# Stepwise replacements in an antibody Fv against SirA

The starting design was an antibody Fv that rested its heavy-chain loops mainly on the helices of its target and its light-chain loops on an adjacent loop. The target was the response regulator SirA from Gammaproteobacteria. None of these binders was made or assayed, so every structure and every effect on binding is a prediction.

Target sequence: MPTFDKELDTSGLNCPMPVMKTKKMLQSLEAGQVLHLLATDVGTKSDIPALVNKTGDQIVETSEEGGKFHFYIRKAS

Starting design: VH: QVQLQQSGPRLVRPSQTLSLTCAISGDSGSTEYYEESWIRQSPSRGLEWLGRTITVLEQRNEYAVSVKSRITVNPDTSRNQFTLQLNSVTPEDTALYYCARTKQLGDDYVLDYWGQGTLVTVSS VL: QSALTQPASVSGSPGQSITISCTGTSSDFRGFLQLTWYQQHPDKAPKVLLYYVSKRPSGVSSRFSGSKSGNTASLTISGLQAEDQADYHCSSYTSNSQYVFGGGTKLTVL

Predicted structure:
Amino acid sequence: MPTFDKELDTSGLNCPMPVMKTKKMLQSLEAGQVLHLLATDVGTKSDIPALVNKTGDQIVETSEEGGKFHFYIRKAS
Amino acid sequence: QVQLQQSGPRLVRPSQTLSLTCAISGDSGSTEYYEESWIRQSPSRGLEWLGRTITVLEQRNEYAVSVKSRITVNPDTSRNQFTLQLNSVTPEDTALYYCARTKQLGDDYVLDYWGQGTLVTVSS
Amino acid sequence: QSALTQPASVSGSPGQSITISCTGTSSDFRGFLQLTWYQQHPDKAPKVLLYYVSKRPSGVSSRFSGSKSGNTASLTISGLQAEDQADYHCSSYTSNSQYVFGGGTKLTVL
Repeated sequence: MPTFDKELDTSGLNCPMPVMKTKKMLQSLEAGQVLHLLATDVGTKSDIPALVNKTGDQIVETSEEGGKFHFYIRKAS
Repeated sequence: QVQLQQSGPRLVRPSQTLSLTCAISGDSGSTEYYEESWIRQSPSRGLEWLGRTITVLEQRNEYAVSVKSRITVNPDTSRNQFTLQLNSVTPEDTALYYCARTKQLGDDYVLDYWGQGTLVTVSS
Repeated sequence: QSALTQPASVSGSPGQSITISCTGTSSDFRGFLQLTWYQQHPDKAPKVLLYYVSKRPSGVSSRFSGSKSGNTASLTISGLQAEDQADYHCSSYTSNSQYVFGGGTKLTVL
């Protein structure tokens, strides 16, 4: 698993809650920090990449493990 | 204050398309998310969610499995409205139809803005 | 038949407490994390009474409370009043993003 600075578990939450919570968490990160996001909502597979593209941050890894979607997102400098 | 006002026919023939419009008025508070849904209610089925259009980052639609082959929900943000089209109706589609929109409660979103309801009868 | 099962009716006298159940499988409904209770008076649209199982919007009396245990969520109304006579619906998202309402419960205040 990649290293990360903060973790956000949105398991069990339906759209839009994973996206909205992720946006709020990314706003609190310093440049270069990595967020580990866990989600179960299938919509996150399209919504999280779209969010990150709009904020200018970077998805550094994704995976599916333990019935959850995993996103590792680095805050842009 | 947000208000939802419905319009559309009250009688539709079997095999035709049911079309309803929901107009939104009131406070224009800025939000990054809204969901606009259609729900119907009948004595035999109670409340039944039909589908929604979702705008978070991009617009998309999700539909109830029971109607997904026949339904379209279309947003029209330029007119502050959204529509329902339900194709190939039968008498089982007779119901009181509601439109609804998300209301923000704290950091959460729930369907708590509802239209007045439109009773649609499907009959020959 | 809804995948969320509610009793068709319940009744109580003023001042009593009553409980309305909403039963499904917690795996199908994401552990009931976003379970919502609606109150619906005759000829009116539903109104949110509780959301996220137990959260109360501003303006909803503390006589209304919610809980969950296993596959059952519960709405409890304490200090029953005549104005509480209404239909009550639970709702939740399924794991496949379907929004489902329970069959509804008619509460009669005797």

Numbering runs sequentially along each chain rather than by an antibody scheme. Binder residues are labelled heavy or light, and unlabelled residues belong to the target.

At the start, heavy Y33, I54, V56, L57 and Y109 covered a largely nonpolar target surface formed by C15, P16, V19, M20, A50 and L51. Around it, salt bridges joined heavy E32 to K23, heavy R60 to D47 and heavy D107 to K24. Light R30, L33, Q34 and Y93 gathered around the target loop from G12 to N14.

## Step 1: heavy Y109→Q + light L33→I + light Y93→V

These replacements were predicted to be neutral, and the starting design remained the running best. Heavy Q109 lost the tyrosine's contact with M20, light I33 shifted from G12 to L13, and light V93 still met N14. Heavy Q104 settled against M17 and M20, and heavy I54 reached P16, which may have offset the missing ring.

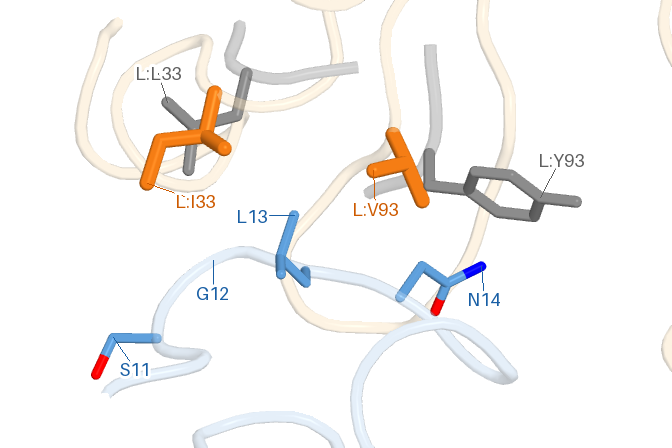
Light L33→I + light Y93→V near target S11 to N14, with old side chains in gray, new ones in orange and target residues in blue. Here and below, any dashes link polar atoms that lie close in one sampled model; a bond that most other predictions lack is treated as absent in the text.

## Step 2: heavy I54→Y + heavy Y109→R + light Y93→W + light S97→G

The variant scored far below the running best and was dropped. It could not be placed reliably, so its contacts were unknown. Larger rings may have crowded C15 and N14, where heavy I54 and light Y93 had sat, and arginine may have been a poor partner for nonpolar M20.

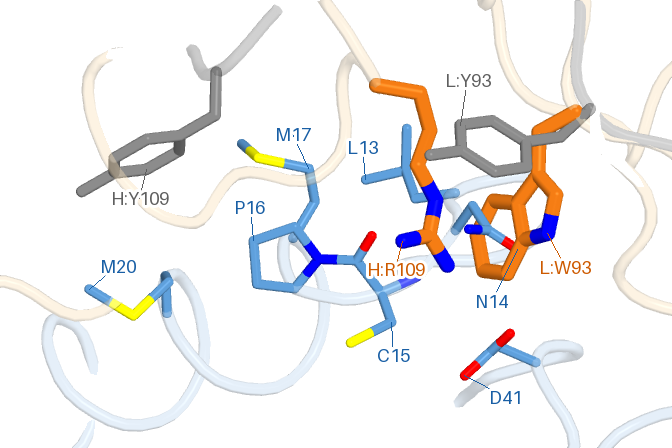
Heavy Y109→R + light Y93→W, laid onto the earlier pose, with target N14, P16, M17 and M20.

## Step 3: light R30→F + light S97→M

This pair ranked level with the running best and was not kept. Light F30 gave up the arginine's hydrogen bond to N14 but lay against G12 and T40. Light M97 reached V42, whereas the serine had only grazed N14 and D41. The added nonpolar contact apparently did no more than balance the lost bond.

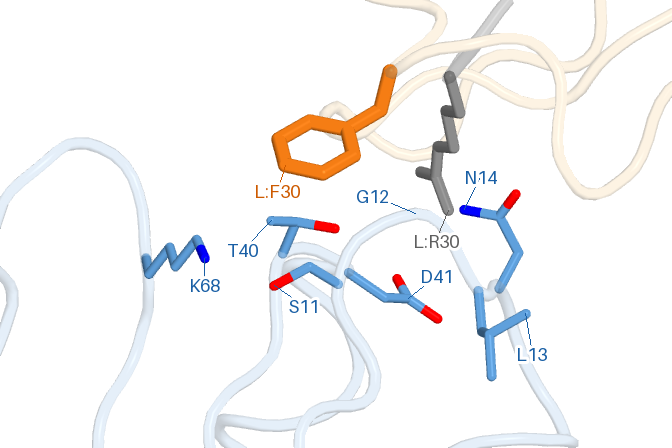
Light R30→F beside target G12, N14 and T40.

## Step 4: heavy V56→L + light Y93→F

The pair was predicted to improve binding and became the running best. Leucine, one carbon larger than valine, let heavy position 56 touch P16 as well as V19. Light F93 stayed against N14 without its hydroxyl. Fuller coverage of the nonpolar patch was a plausible cause, although neither replacement was tried alone.

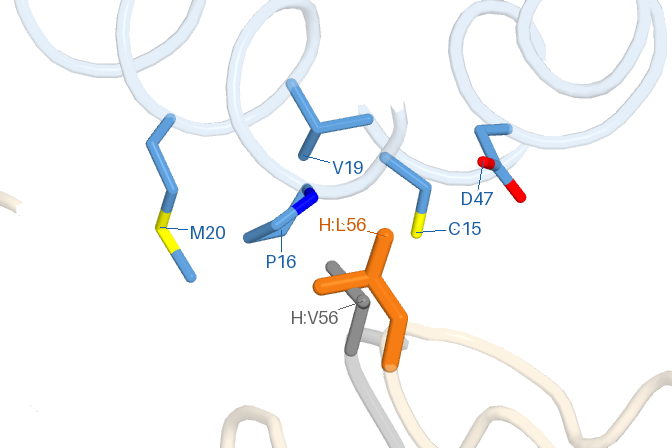
Heavy V56→L with target P16, V19 and M20.

## Step 5: heavy L57→Q + light S97→Y

The result ranked lower and was set aside. Heavy L57 had leaned on D47, A50 and L51, while glutamine offered only a hydrogen bond to D47. Light Y97 traded the serine's bond to N14 for bonds to D41 and the G43 backbone. The pose shifted and made some new contacts, but heavy L56 left P16 and V19, and heavy E32 left M20. The polar gains seemed not to repay the lost hydrophobic fit.

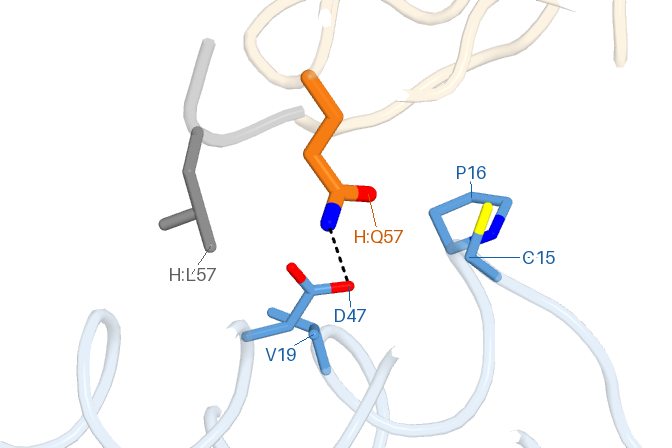
Heavy L57→Q, with the old binder laid onto the new pose, near target P16, V19 and D47.

## Step 6: heavy R60→I + heavy D108→I

These replacements were predicted to be strongly deleterious and were discarded. No dependable pose emerged. Heavy R60 had formed a salt bridge with D47, which isoleucine cannot do, while heavy D108 had only skimmed M17. That made the lost arginine the likelier cause.

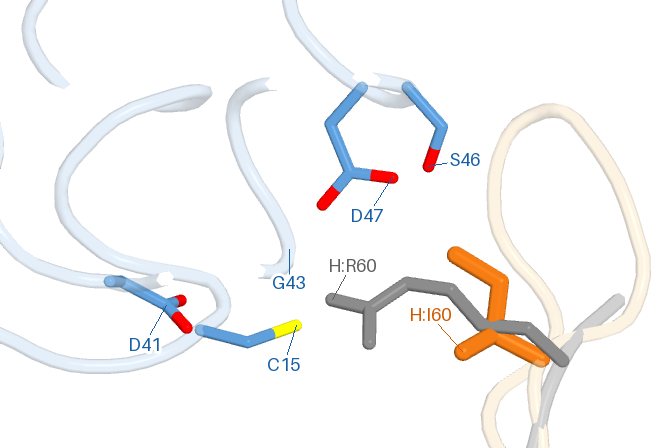
Heavy R60→I, laid onto the earlier pose, near target G43, S46 and D47.

## Step 7: heavy E32→Y + heavy I54→V + light S97→G

This variant was inferior by the score, and the running best stood. Heavy Y32 still touched M20 but lacked the charge to pair with K23. Light G97 lost the serine's hydrogen bond to N14, while heavy V54 kept contact with C15. Either polar loss could have contributed.

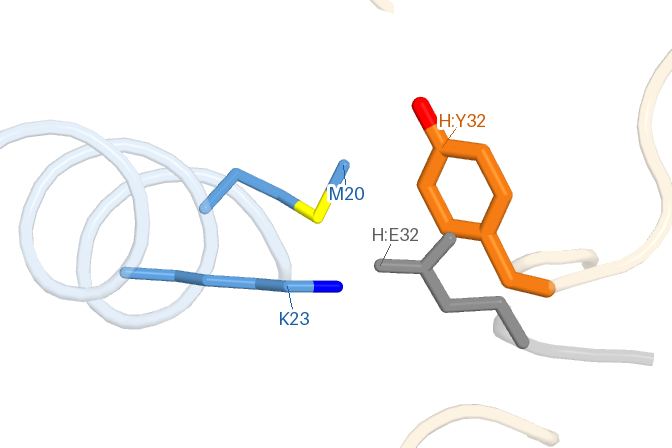
Heavy E32→Y beside target M20 and K23.

## Step 8: heavy L56→F + heavy D107→L + light R30→Q + light T94→N

The set ranked far lower and was rejected. Its placement was too uncertain to read contacts from. In the running best, heavy D107 and light T94 were only marginally involved, and light R30 rested on T40. Phenylalanine may have been too bulky where heavy L56 fitted against P16 and V19, but the effects could not be separated.

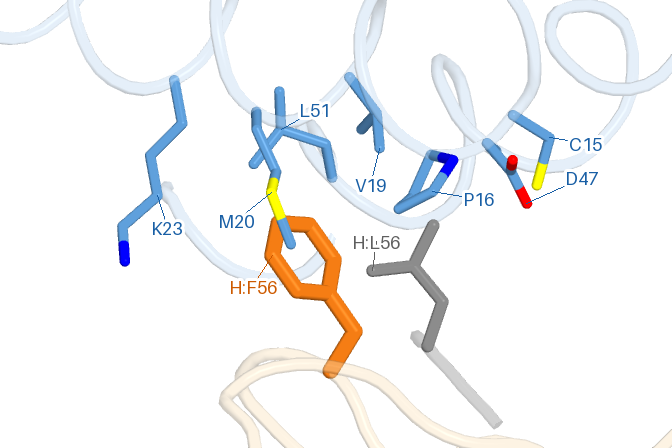
Heavy L56→F with target P16, V19, M20 and L51.

## Step 9: heavy Y34→A + light R30→V + light L33→I + light Q34→E

This combination scored above the running best and replaced it. Compact light V30 nestled against S11, G12 and T40, where arginine had met only T40. Light E34 kept the glutamine's contact with L13 and its bond to the N14 backbone, and also lay against N14. Light I33 loosened from G12 and L13.

Heavy position 34 had no lasting contact before or after. Its smaller side chain may have let neighbours settle, since heavy Y33 gained contact with C15 and heavy R52 a hydrogen bond to N14.

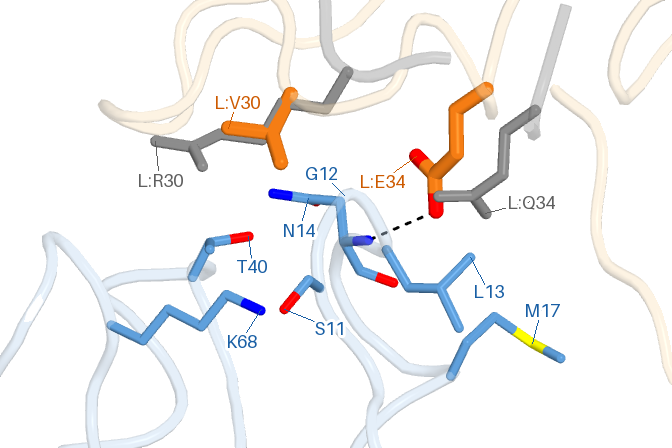
Light Q34→E + light R30→V with target S11 to N14 and T40.

## Step 10: heavy R52→Y + heavy L57→I

The pair was predicted to impair binding and was not retained. Heavy Y52 lost the bond to N14. Heavy I57 kept most of the leucine's contacts and added a backbone hydrogen bond to K54, but left D47. Farther away, heavy I54 came off C15 and light V30 off S11 and T40, suggesting a poorer fit across both chains.

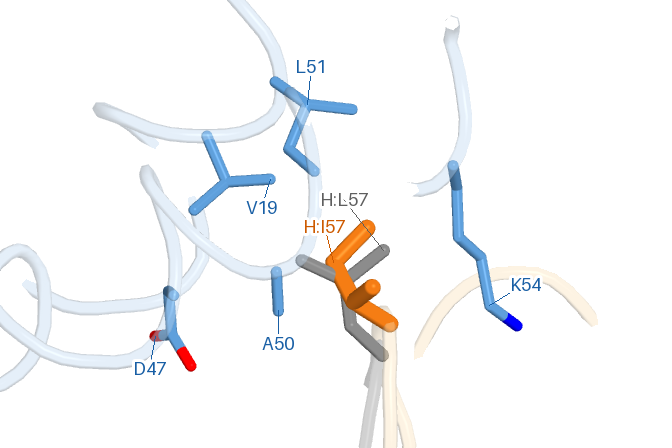
Heavy L57→I among target V19, D47, A50, L51 and K54.

## Step 11: heavy L57→M + heavy E58→F + light V30→S + light E34→T

The variant scored below the running best and was dropped. Heavy M57 held A50, L51 and K54 but lost V19 and D47, and heavy F58 found as little to touch as the glutamate had. Light S30 kept none of the valine's contacts. Hydrogen bonds to N14 from light position 34 and heavy R52 also disappeared. With losses on both chains, no single cause stood out.

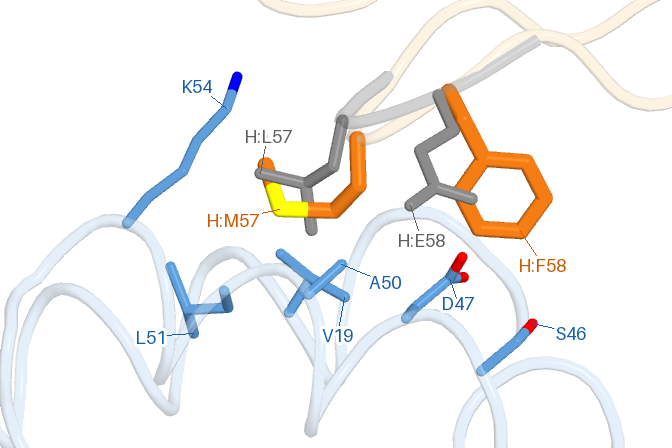
Heavy L57→M + heavy E58→F near target V19, D47, A50, L51 and K54.

## Step 12: heavy L57→K + light F93→L

This pair was far inferior by the score and was discarded. It gave no trustworthy pose. Lysine would have put a positive charge beside nonpolar V19, A50 and L51 and close to K54, a likely mismatch. Losing the light F93 ring seemed less suspect, since valine there had been part of a neutral variant in step 1.

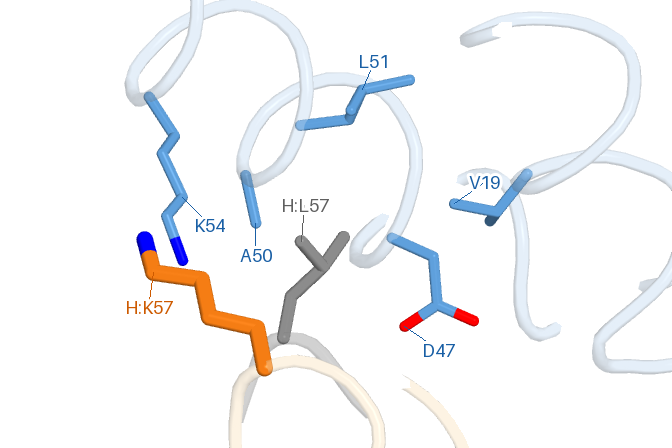
Heavy L57→K with target V19, A50, L51 and K54.

## Step 13: heavy D107→Y + light V30→R + light E34→S + light S97→L

These replacements were predicted to impair binding severely, so the running best stayed. The new contacts could not be determined. The replacements removed the fit of light V30 against S11, G12 and T40, along with the side chains that bonded to the N14 backbone (light E34) and to D41 (light S97). Disturbing these together may have unseated the light chain.

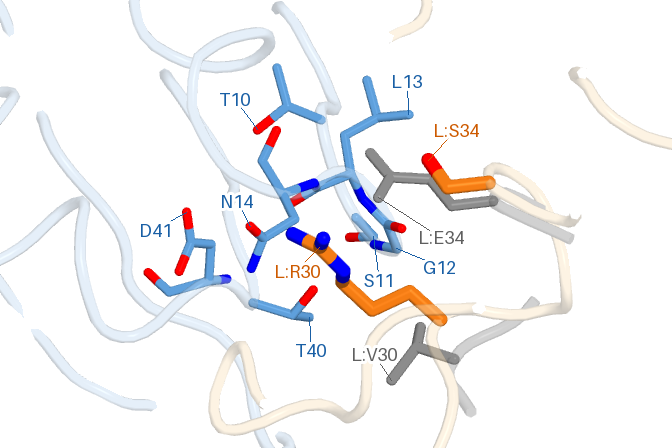
Light V30→R + light E34→S, laid onto the earlier pose, with target S11 to N14 and T40.

## Step 14: heavy R52→S + heavy R60→W

The design ranked far lower and was not kept. Its position on the target was unresolved. Heavy R52 had bonded to N14 and heavy R60 had paired with D47. As in step 6, a large drop accompanied an uncharged residue at heavy position 60, strengthening the inference that this salt bridge mattered.

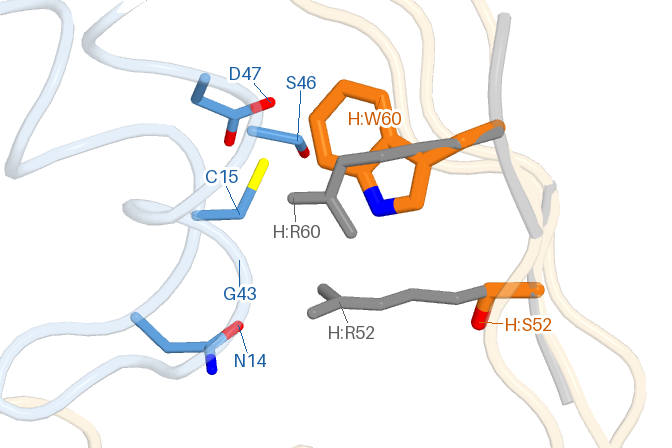
Heavy R60→W + heavy R52→S, laid onto the earlier pose, near target N14, C15 and D47.

## Step 15: light G31→N + light E34→T

The pair was predicted to be beneficial and was carried forward. The contacts did not explain why. Light N31, like the glycine, had no persistent partner, and light T34 only brushed G12 to N14. The bonds to N14 from light E34 and heavy R52 were lost, while light I33 regained G12. The same threonine had appeared in step 11, so that decline probably owed more to the accompanying replacements.

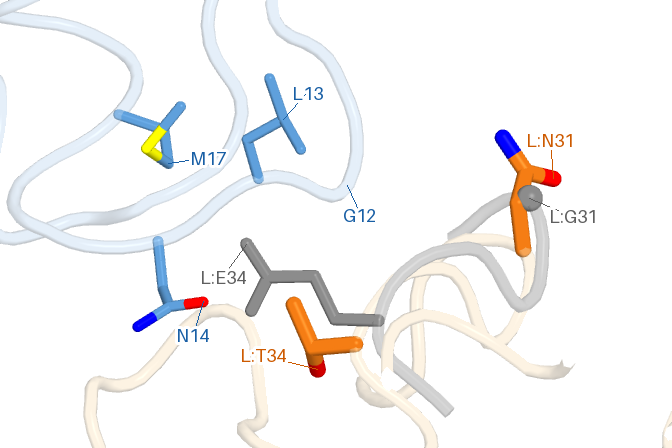
Light E34→T + light G31→N beside target G12, L13, N14 and M17.

## Step 16: heavy R52→M + light L35→V + light S95→T

This variant ranked higher and became the running best. Light T95 preserved the backbone-to-backbone hydrogen bond with V42 and, with an extra methyl group, also met T40. Heavy M52 and light V35 made no lasting target contact, while heavy L57 slipped from V19 and light Y52 from L13. The T40 contact may have helped, as may changes within the Fv. Heavy R52 was dispensable here, which pointed again to heavy R60 in step 14.

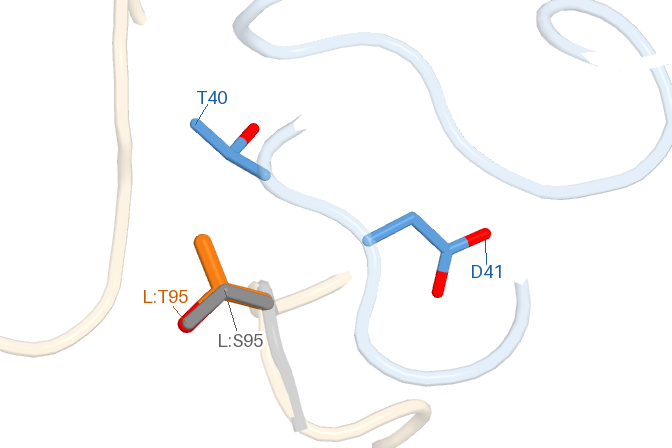
Light S95→T with target T40 and D41.

## The final design

The design from step 16 was the overall best. It scored far above the start, and its interface was predicted with confidence. It carried heavy Y34→A + R52→M + V56→L and light R30→V + G31→N + L33→I + Q34→T + L35→V + Y93→F + S95→T. In this model, light N31 formed a hydrogen bond to the S11 backbone that had not been seen in step 15.

Final sequence: VH: QVQLQQSGPRLVRPSQTLSLTCAISGDSGSTEYAEESWIRQSPSRGLEWLGMTITLLEQRNEYAVSVKSRITVNPDTSRNQFTLQLNSVTPEDTALYYCARTKQLGDDYVLDYWGQGTLVTVSS VL: QSALTQPASVSGSPGQSITISCTGTSSDFVNFITVTWYQQHPDKAPKVLLYYVSKRPSGVSSRFSGSKSGNTASLTISGLQAEDQADYHCSSFTTNSQYVFGGGTKLTVL

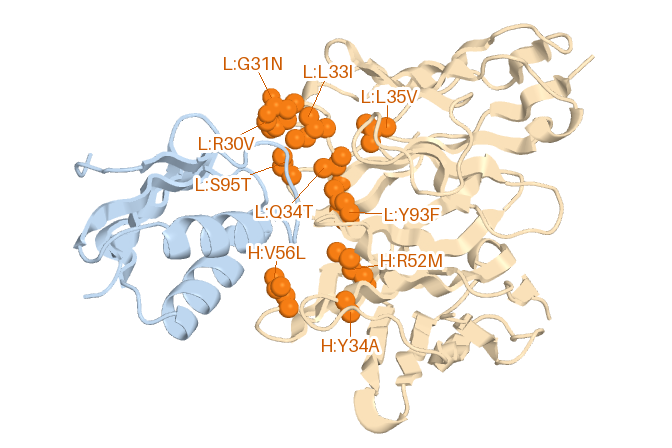
The whole final complex, with the target in pale blue, the binder in pale orange and side chains that differ from the start as orange spheres.

## What the predictions favored against SirA

The predictions favored a hydrophobic centre flanked by complementary charges. Leucine suited heavy 56, against P16 and V19, and heavy 57, against D47, A50 and L51. Heavy Y33, I54 and Y109 completed the cover over target C15, P16 and M20. At the edges, heavy R60 paired with D47 and heavy E32 with K23.

Along the target's loops, compact, uncharged side chains did well: light V30 against S11, G12 and T40, light I33 against G12 and L13, and light T95 against T40, with its backbone bonded to V42. Light F93 covered N14, and several hydrogen bonds to that residue could be given up.

The results argued against removing the charge at heavy 60 or 32, and against replacing heavy L57, where glutamine, lysine and even isoleucine and methionine all appeared in lower-ranked designs. Aromatic rings at heavy 54 or 56 appeared only in variants that fell far. Because every step combined replacements, these preferences remain inferences, best supported for arginine at heavy 60 and leucine at heavy 57.